User: The target is a glutaredoxin-like protein from Streptomyces.

Target sequence: MQGTLTMYSTTWCGYCRRLKSQLDREGISYVEINIEEDPQSAAFVEKANNGNQTVPTVLVVPPNGGENIVMTNPSLAQVKQALAI

Starting binder: SLYSLSKKRRRLFLKLFRAFRKHGLAGQFGSMTKREVKDLLRNKFGFSEKEIESVVENYNEMFDVMVEMQ

Backbone model:
Amino acid sequence: MQGTLTMYSTTWCGYCRRLKSQLDREGISYVEINIEEDPQSAAFVEKANNGNQTVPTVLVVPPNGGENIVMTNPSLAQVKQALAI
Amino acid sequence: SLYSLSKKRRRLFLKLFRAFRKHGLAGQFGSMTKREVKDLLRNKFGFSEKEIESVVENYNEMFDVMVEMQ
């Protein structure tokens, strides 16, 4: 089973743009959710970030049935490690 | 790079960078929301509305230079 990657973002986010560019260059698939358009996703990001809407925040469902991993502003290497790739 | 900015944008960028660095926030510019950045510039750093508009309009370029300088 392949792992999945969800990026919580806004349209005005420099680190979101950099991480997406890095993922695209390596052909790594992800789903992007704009928290400005989704109140439940904004609440999730706030909970994960001590009440702040810090972006990017990523959710990884690992390929081997492990626990989901939430990371705030991760490096590409950290994302790849979480995806086991 | 810094020198890829026009002279006017370079001066504004240096003001932006110094303000963020002084408050230990330089690494956070690219992860804050637009609203958070505008509020910070206006209320804490005392930027004019014209300066704030220019930062918002030129965000991607200023972010790229800020990351380069860190």

Advisor: All structures and outcomes here are computed rather than measured, with each effect judged at the predicted interface.

User: The first mutant is D64→N/V67→Y, both in the binder's helix 3. D64 forms a salt bridge with target R17, and V67 rests against target Y15. What happens?

Advisor: The pair is predicted to be helpful and becomes the baseline. Y67 packs against target Y15 and R18 and hydrogen-bonds to R18, while binder Q70 gains a hydrogen bond to Y15. N64 has no stable contact, and binder N60 stops packing against target R17. The tyrosine's reach may outweigh the lost salt bridge, but this mutant cannot separate the two.

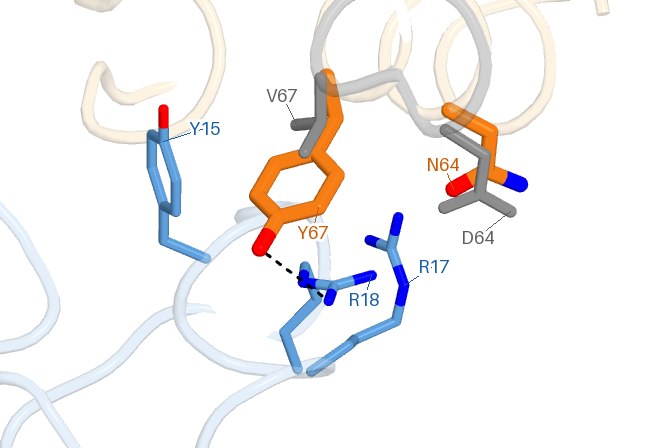
V67→Y and D64→N beside target Y15, R17 and R18, with old side chains gray, new ones orange and target residues blue. Each close-up shows one of several predicted models, with close polar atoms joined by dashes; some don't hold up in repeat predictions, and the text doesn't count them.

User: What about G30→A? This binder loop glycine makes backbone-to-backbone hydrogen bonds with target G14 and Y15.

Advisor: It is predicted to be very harmful, leaving no reliable placement on the target. With the backbones so close, even a methyl group may not fit, or the loop may need a conformation that favors glycine.

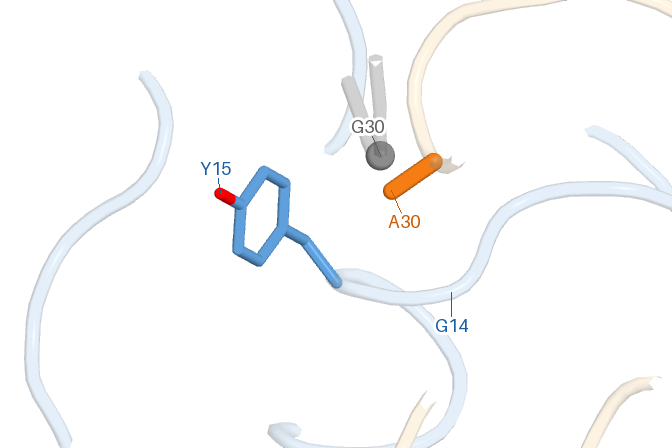
G30→A beside target G14 and Y15.

User: Next is E36→D/F63→R. In helix 2, E36 hydrogen-bonds to the backbone of target Q53. In helix 3, F63 lies against target G14, Y15 and R18.

Advisor: Together they are predicted to be severely harmful, and the binding mode becomes uncertain. Replacing an aromatic ring with a positive charge near target R18 is a plausible cause, though the shorter acid could contribute.

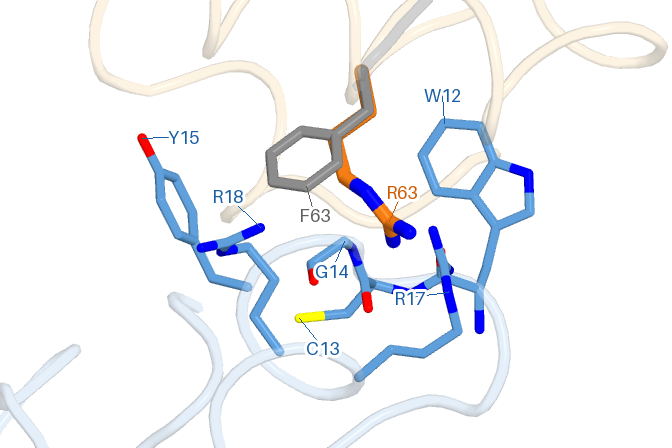
F63→R laid onto the baseline's pose, with target W12, C13, G14, Y15, R17 and R18.

User: And K34→I/Q70→L? K34, in helix 2, packs against target W12, and the loop residue Q70 hydrogen-bonds to target Y15.

Advisor: This mutant is predicted to be harmful. I34 still meets W12, but L70 only grazes Y15 and cannot supply the side-chain hydrogen bond. That loss may matter, as may a branched residue's fit against the tryptophan.

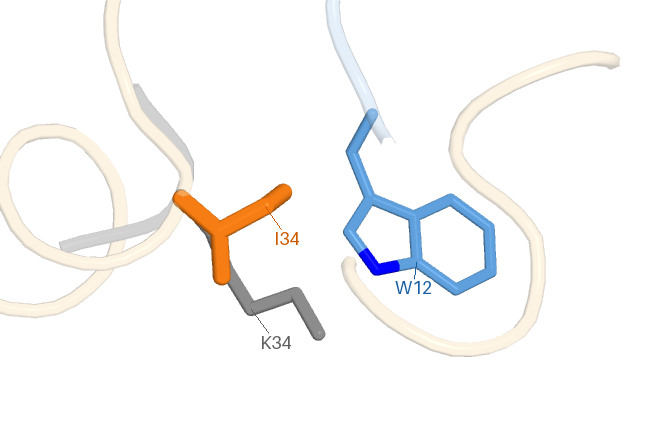
K34→I beside target W12.

User: Binder T33 sits in a loop, lightly brushing target T10, W12 and Q53. How does T33→S fare?

Advisor: The substitution is predicted to be harmful. S33 keeps only a faint contact with W12, and binder V56 replaces binder V37 in packing against that tryptophan. Losing the methyl group probably leaves this spot underfilled.

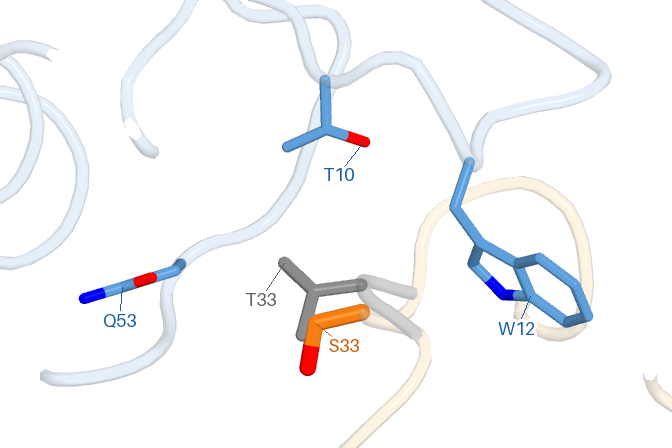
T33→S beside target T10, W12 and Q53.

User: Y67 packs against target Y15 and R18 and hydrogen-bonds to R18. What does Y67→N do?

Advisor: It is predicted to be harmful. N67 keeps a hydrogen bond to R18 but loses the packing. Binder F63 also loses contact with R18, and binder Q70 its bond to Y15. A polar group alone apparently cannot replace the ring.

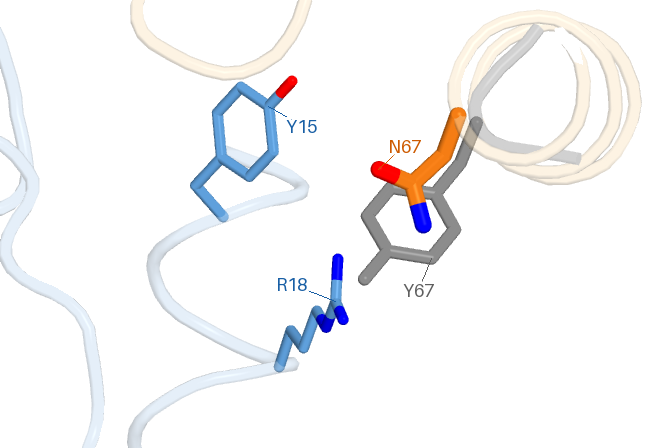
Y67→N beside target Y15 and R18.

User: What about T33→I, at the threonine that skims target T10, W12 and Q53?

Advisor: That one is predicted to be helpful, so it joins the baseline. I33 packs against Q53 and binder N60 regains its packing on target R17, although binder Q70 loses its bond to target Y15. A somewhat larger nonpolar side chain seems to fill space that threonine and serine leave open.

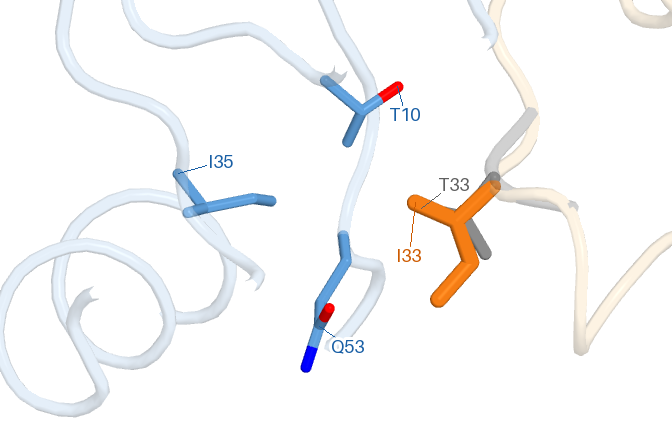
T33→I beside target T10, I35 and Q53.

User: With I33 in place, what does G30→A do? The glycine still pairs with the backbone of target G14 and Y15.

Advisor: Again it is predicted to be very harmful, with no dependable arrangement of the complex. The nearby isoleucine does not appear to relax the need for glycine.

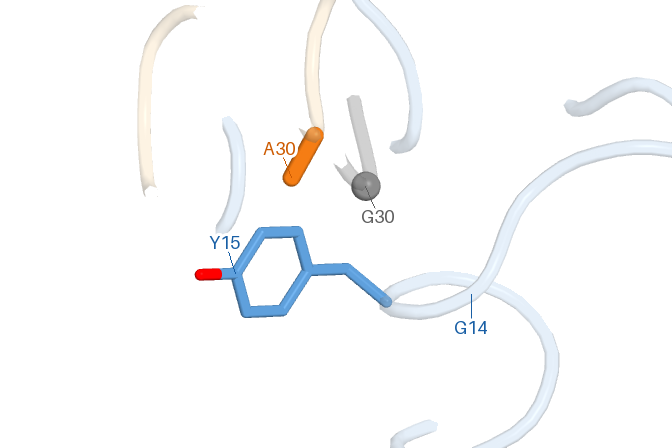
G30→A laid onto the baseline's pose, with target G14 and Y15.

User: Now Y59→W/Y67→H, both in helix 3. Y59 packs against target W12, C13 and G14 and hydrogen-bonds to the G14 backbone. Y67 covers target Y15 and R18, with a hydrogen bond to R18.

Advisor: The combination is predicted to be strongly harmful, and the binder has no trustworthy position. Tryptophan is bulkier and lacks the hydroxyl, while histidine offers a smaller ring. Either could be responsible.

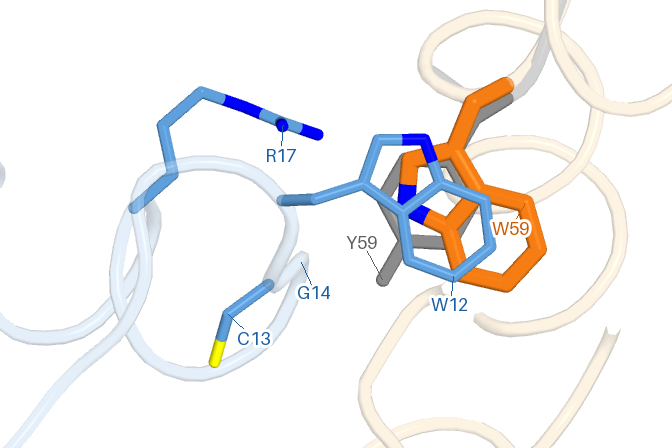
Y59→W laid onto the baseline's pose, with target W12, C13, G14 and R17.

User: I33 packs against target Q53. How does I33→F compare?

Advisor: It is predicted to be very harmful. F33 itself reaches further, touching target T10, I35 and Q53. Elsewhere, though, binder S31 loses its backbone hydrogen bond with target V55, binder N60 its hydrogen bond to target R17, and binder F63 its packing on target R18. The ring probably shifts the binder out of its seat, so this position seems to have a size limit.

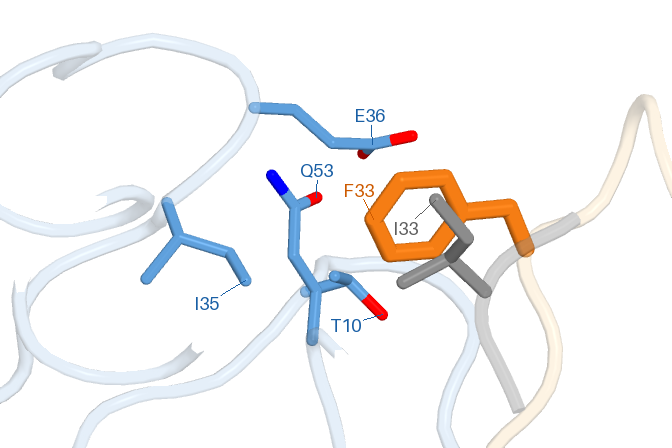
I33→F beside target T10, I35, E36 and Q53.

User: N64 makes only marginal contact with target R17. What about N64→D, which restores the starting residue?

Advisor: The reversal is predicted to be helpful and is carried forward. D64 forms the salt bridge with R17 again, while binder N60 gives up its hydrogen bond to that arginine. A negative charge likely suits R17 better than a neutral amide, which suggests that the first mutant's gain came from Y67.

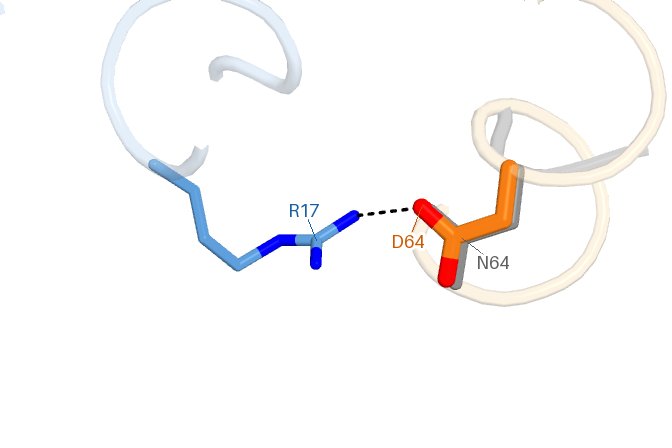
N64→D beside target R17.

User: K34 lies against target W12. What happens with K34→Q?

Advisor: Glutamine is predicted to be harmful here. It still packs against W12, so the contacts do not explain the result. Lysine's long chain and positive charge may suit the aromatic ring better.

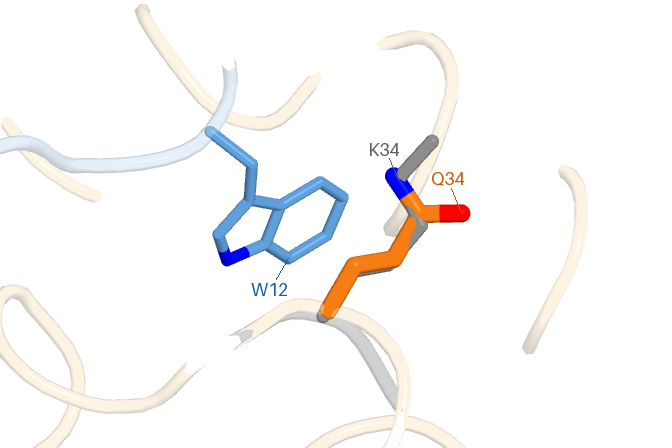
K34→Q beside target W12.

User: Next is Y59→F/Q70→K. Y59 packs against target W12, C13 and G14 and bonds to the G14 backbone, while Q70 now hardly meets target Y15.

Advisor: These two are predicted to be severely harmful together. F59 keeps W12 and C13 but loses both the packing and the hydrogen bond at G14, while K70 packs against Y15. The missing hydroxyl is the likelier cause, though the lysine's share is not isolated.

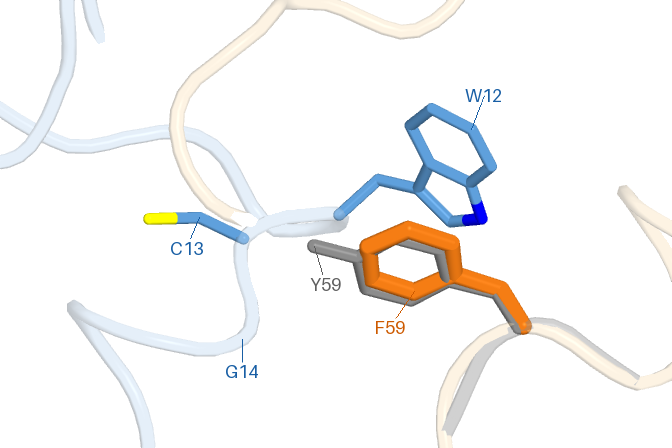
Y59→F beside target W12, C13 and G14.

User: In this baseline, binder E36 only grazes target Q53. What does E36→D do alone?

Advisor: It is predicted to be helpful, and the baseline takes it on. D36 has no lasting contact with the target, and binder Q70 regains its hydrogen bond to target Y15. The benefit may be indirect, as the local contacts do not account for it. This also points toward F63→R as the trouble in the earlier pair, although that baseline was different.

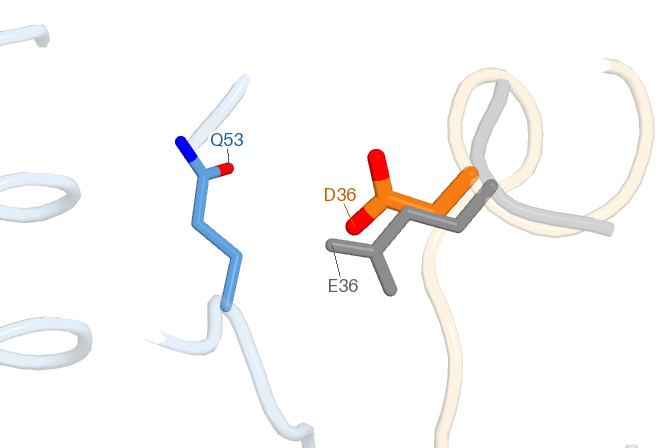
E36→D beside target Q53.

User: And G30→S, where the binder's backbone bonds to target G14 and Y15?

Advisor: Serine is predicted to be very harmful, and no credible docking emerges. A small polar side chain does no more to preserve the complex than alanine, consistent with tight space or a backbone shape that needs glycine.

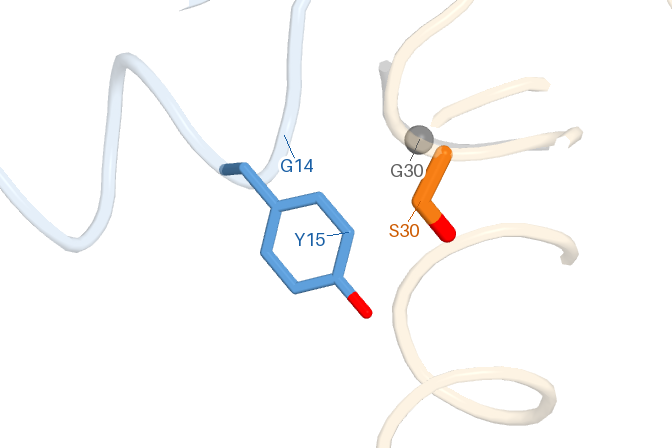
G30→S beside target G14 and Y15.

User: F63 packs against target G14, Y15 and R18. How does F63→H fare?

Advisor: The change is predicted to be strongly harmful. H63 keeps only the contact with G14. Its smaller, more polar ring probably cannot cover Y15 and R18 as phenylalanine does.

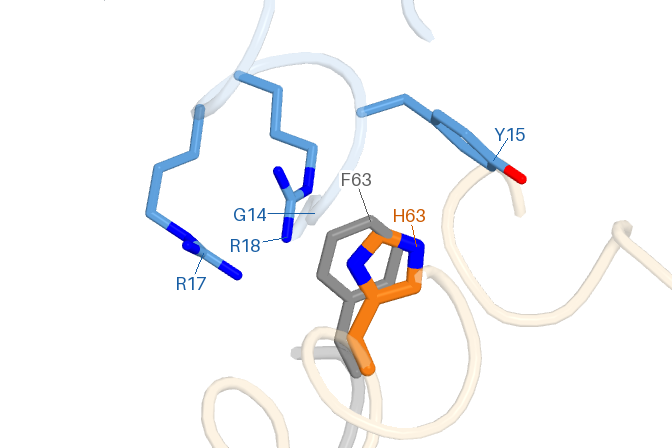
F63→H beside target G14, Y15, R17 and R18.

User: What about Y67→V, back to the starting residue? The tyrosine still packs against target Y15 and R18 and hydrogen-bonds to R18.

Advisor: Going back is predicted to be harmful. V67 scarcely reaches either residue, and Y15 also loses its packing with binder S31 and its hydrogen bond with binder Q70. Like the asparagine result, this suggests that tyrosine's long aromatic side chain supports the whole patch.

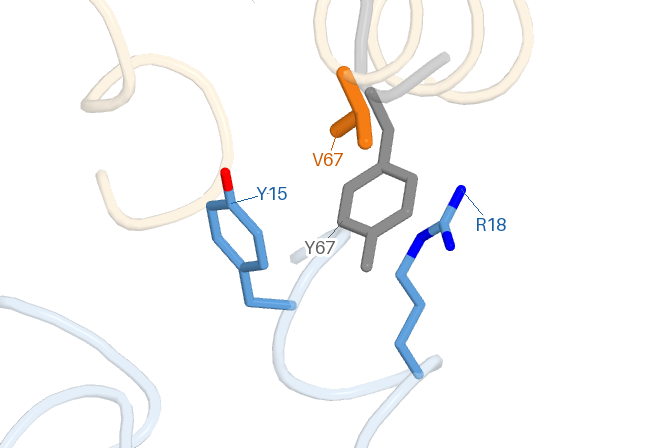
Y67→V beside target Y15 and R18.

User: Then G30→L/N60→H. G30 bonds to the backbone of target G14 and Y15, and N60, in helix 3, packs against target R17.

Advisor: This pair is predicted to be very harmful, with no convincing bound arrangement. Given alanine and serine at position 30, leucine could well be enough to explain it. The effect of H60 alone remains unknown.

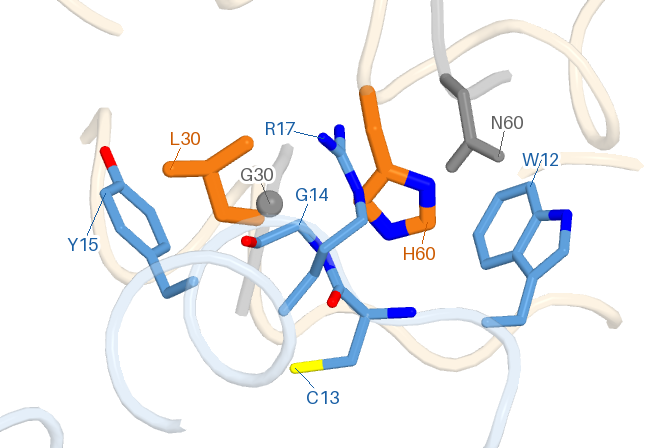
G30→L and N60→H laid onto the baseline's pose, with target W12, C13, G14, Y15 and R17.

User: Which design comes out best overall?

Advisor: The one carrying T33→I/E36→D/V67→Y, with D64 restored. It is predicted to be far better than the starting binder, and its interface is modelled with confidence.

Final binder: SLYSLSKKRRRLFLKLFRAFRKHGLAGQFGSMIKRDVKDLLRNKFGFSEKEIESVVENYNEMFDVMYEMQ

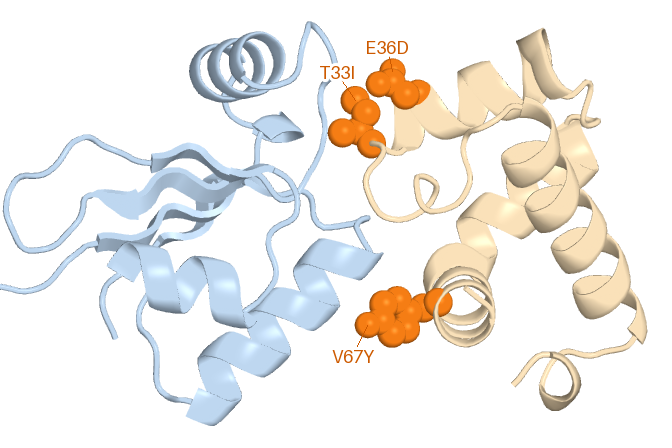
The whole final complex, with the target pale blue, the binder pale orange and side chains that differ from the start as orange spheres.

User: What does this target want from a binder?

Advisor: The predictions favor a loop that lies backbone to backbone with the target. Binder G30 bonds to target G14 and Y15, flanked by backbone bonds from binder G27 to Y15 and from binder S31 to target V55. In the same loop, position 33 favors a medium-sized nonpolar residue, isoleucine, against target Q53.

Along helix 3, they favor three aromatic residues and an acid. Y59 covers target W12, C13 and G14 and bonds to the G14 backbone, though it is only ever changed alongside another residue. F63 spans target G14, Y15 and R18, and Y67 packs against Y15 and R18 while hydrogen-bonding to R18. D64 pairs its charge with target R17, with binder N60 packed alongside and binder Q70 bonding to target Y15.

In helix 2, K34 and V37 rest against target W12, and lysine is preferred to glutamine at 34. Aspartate is favored over glutamate at 36, without a steady contact of its own.

The predictions argue against any side chain at binder position 30, serine or a bulky ring at 33, a polar replacement for F63, a neutral amide at 64 and a short side chain at 67. Extra contacts at one position are unlikely to pay if they cost the backbone bonds and aromatic packing elsewhere.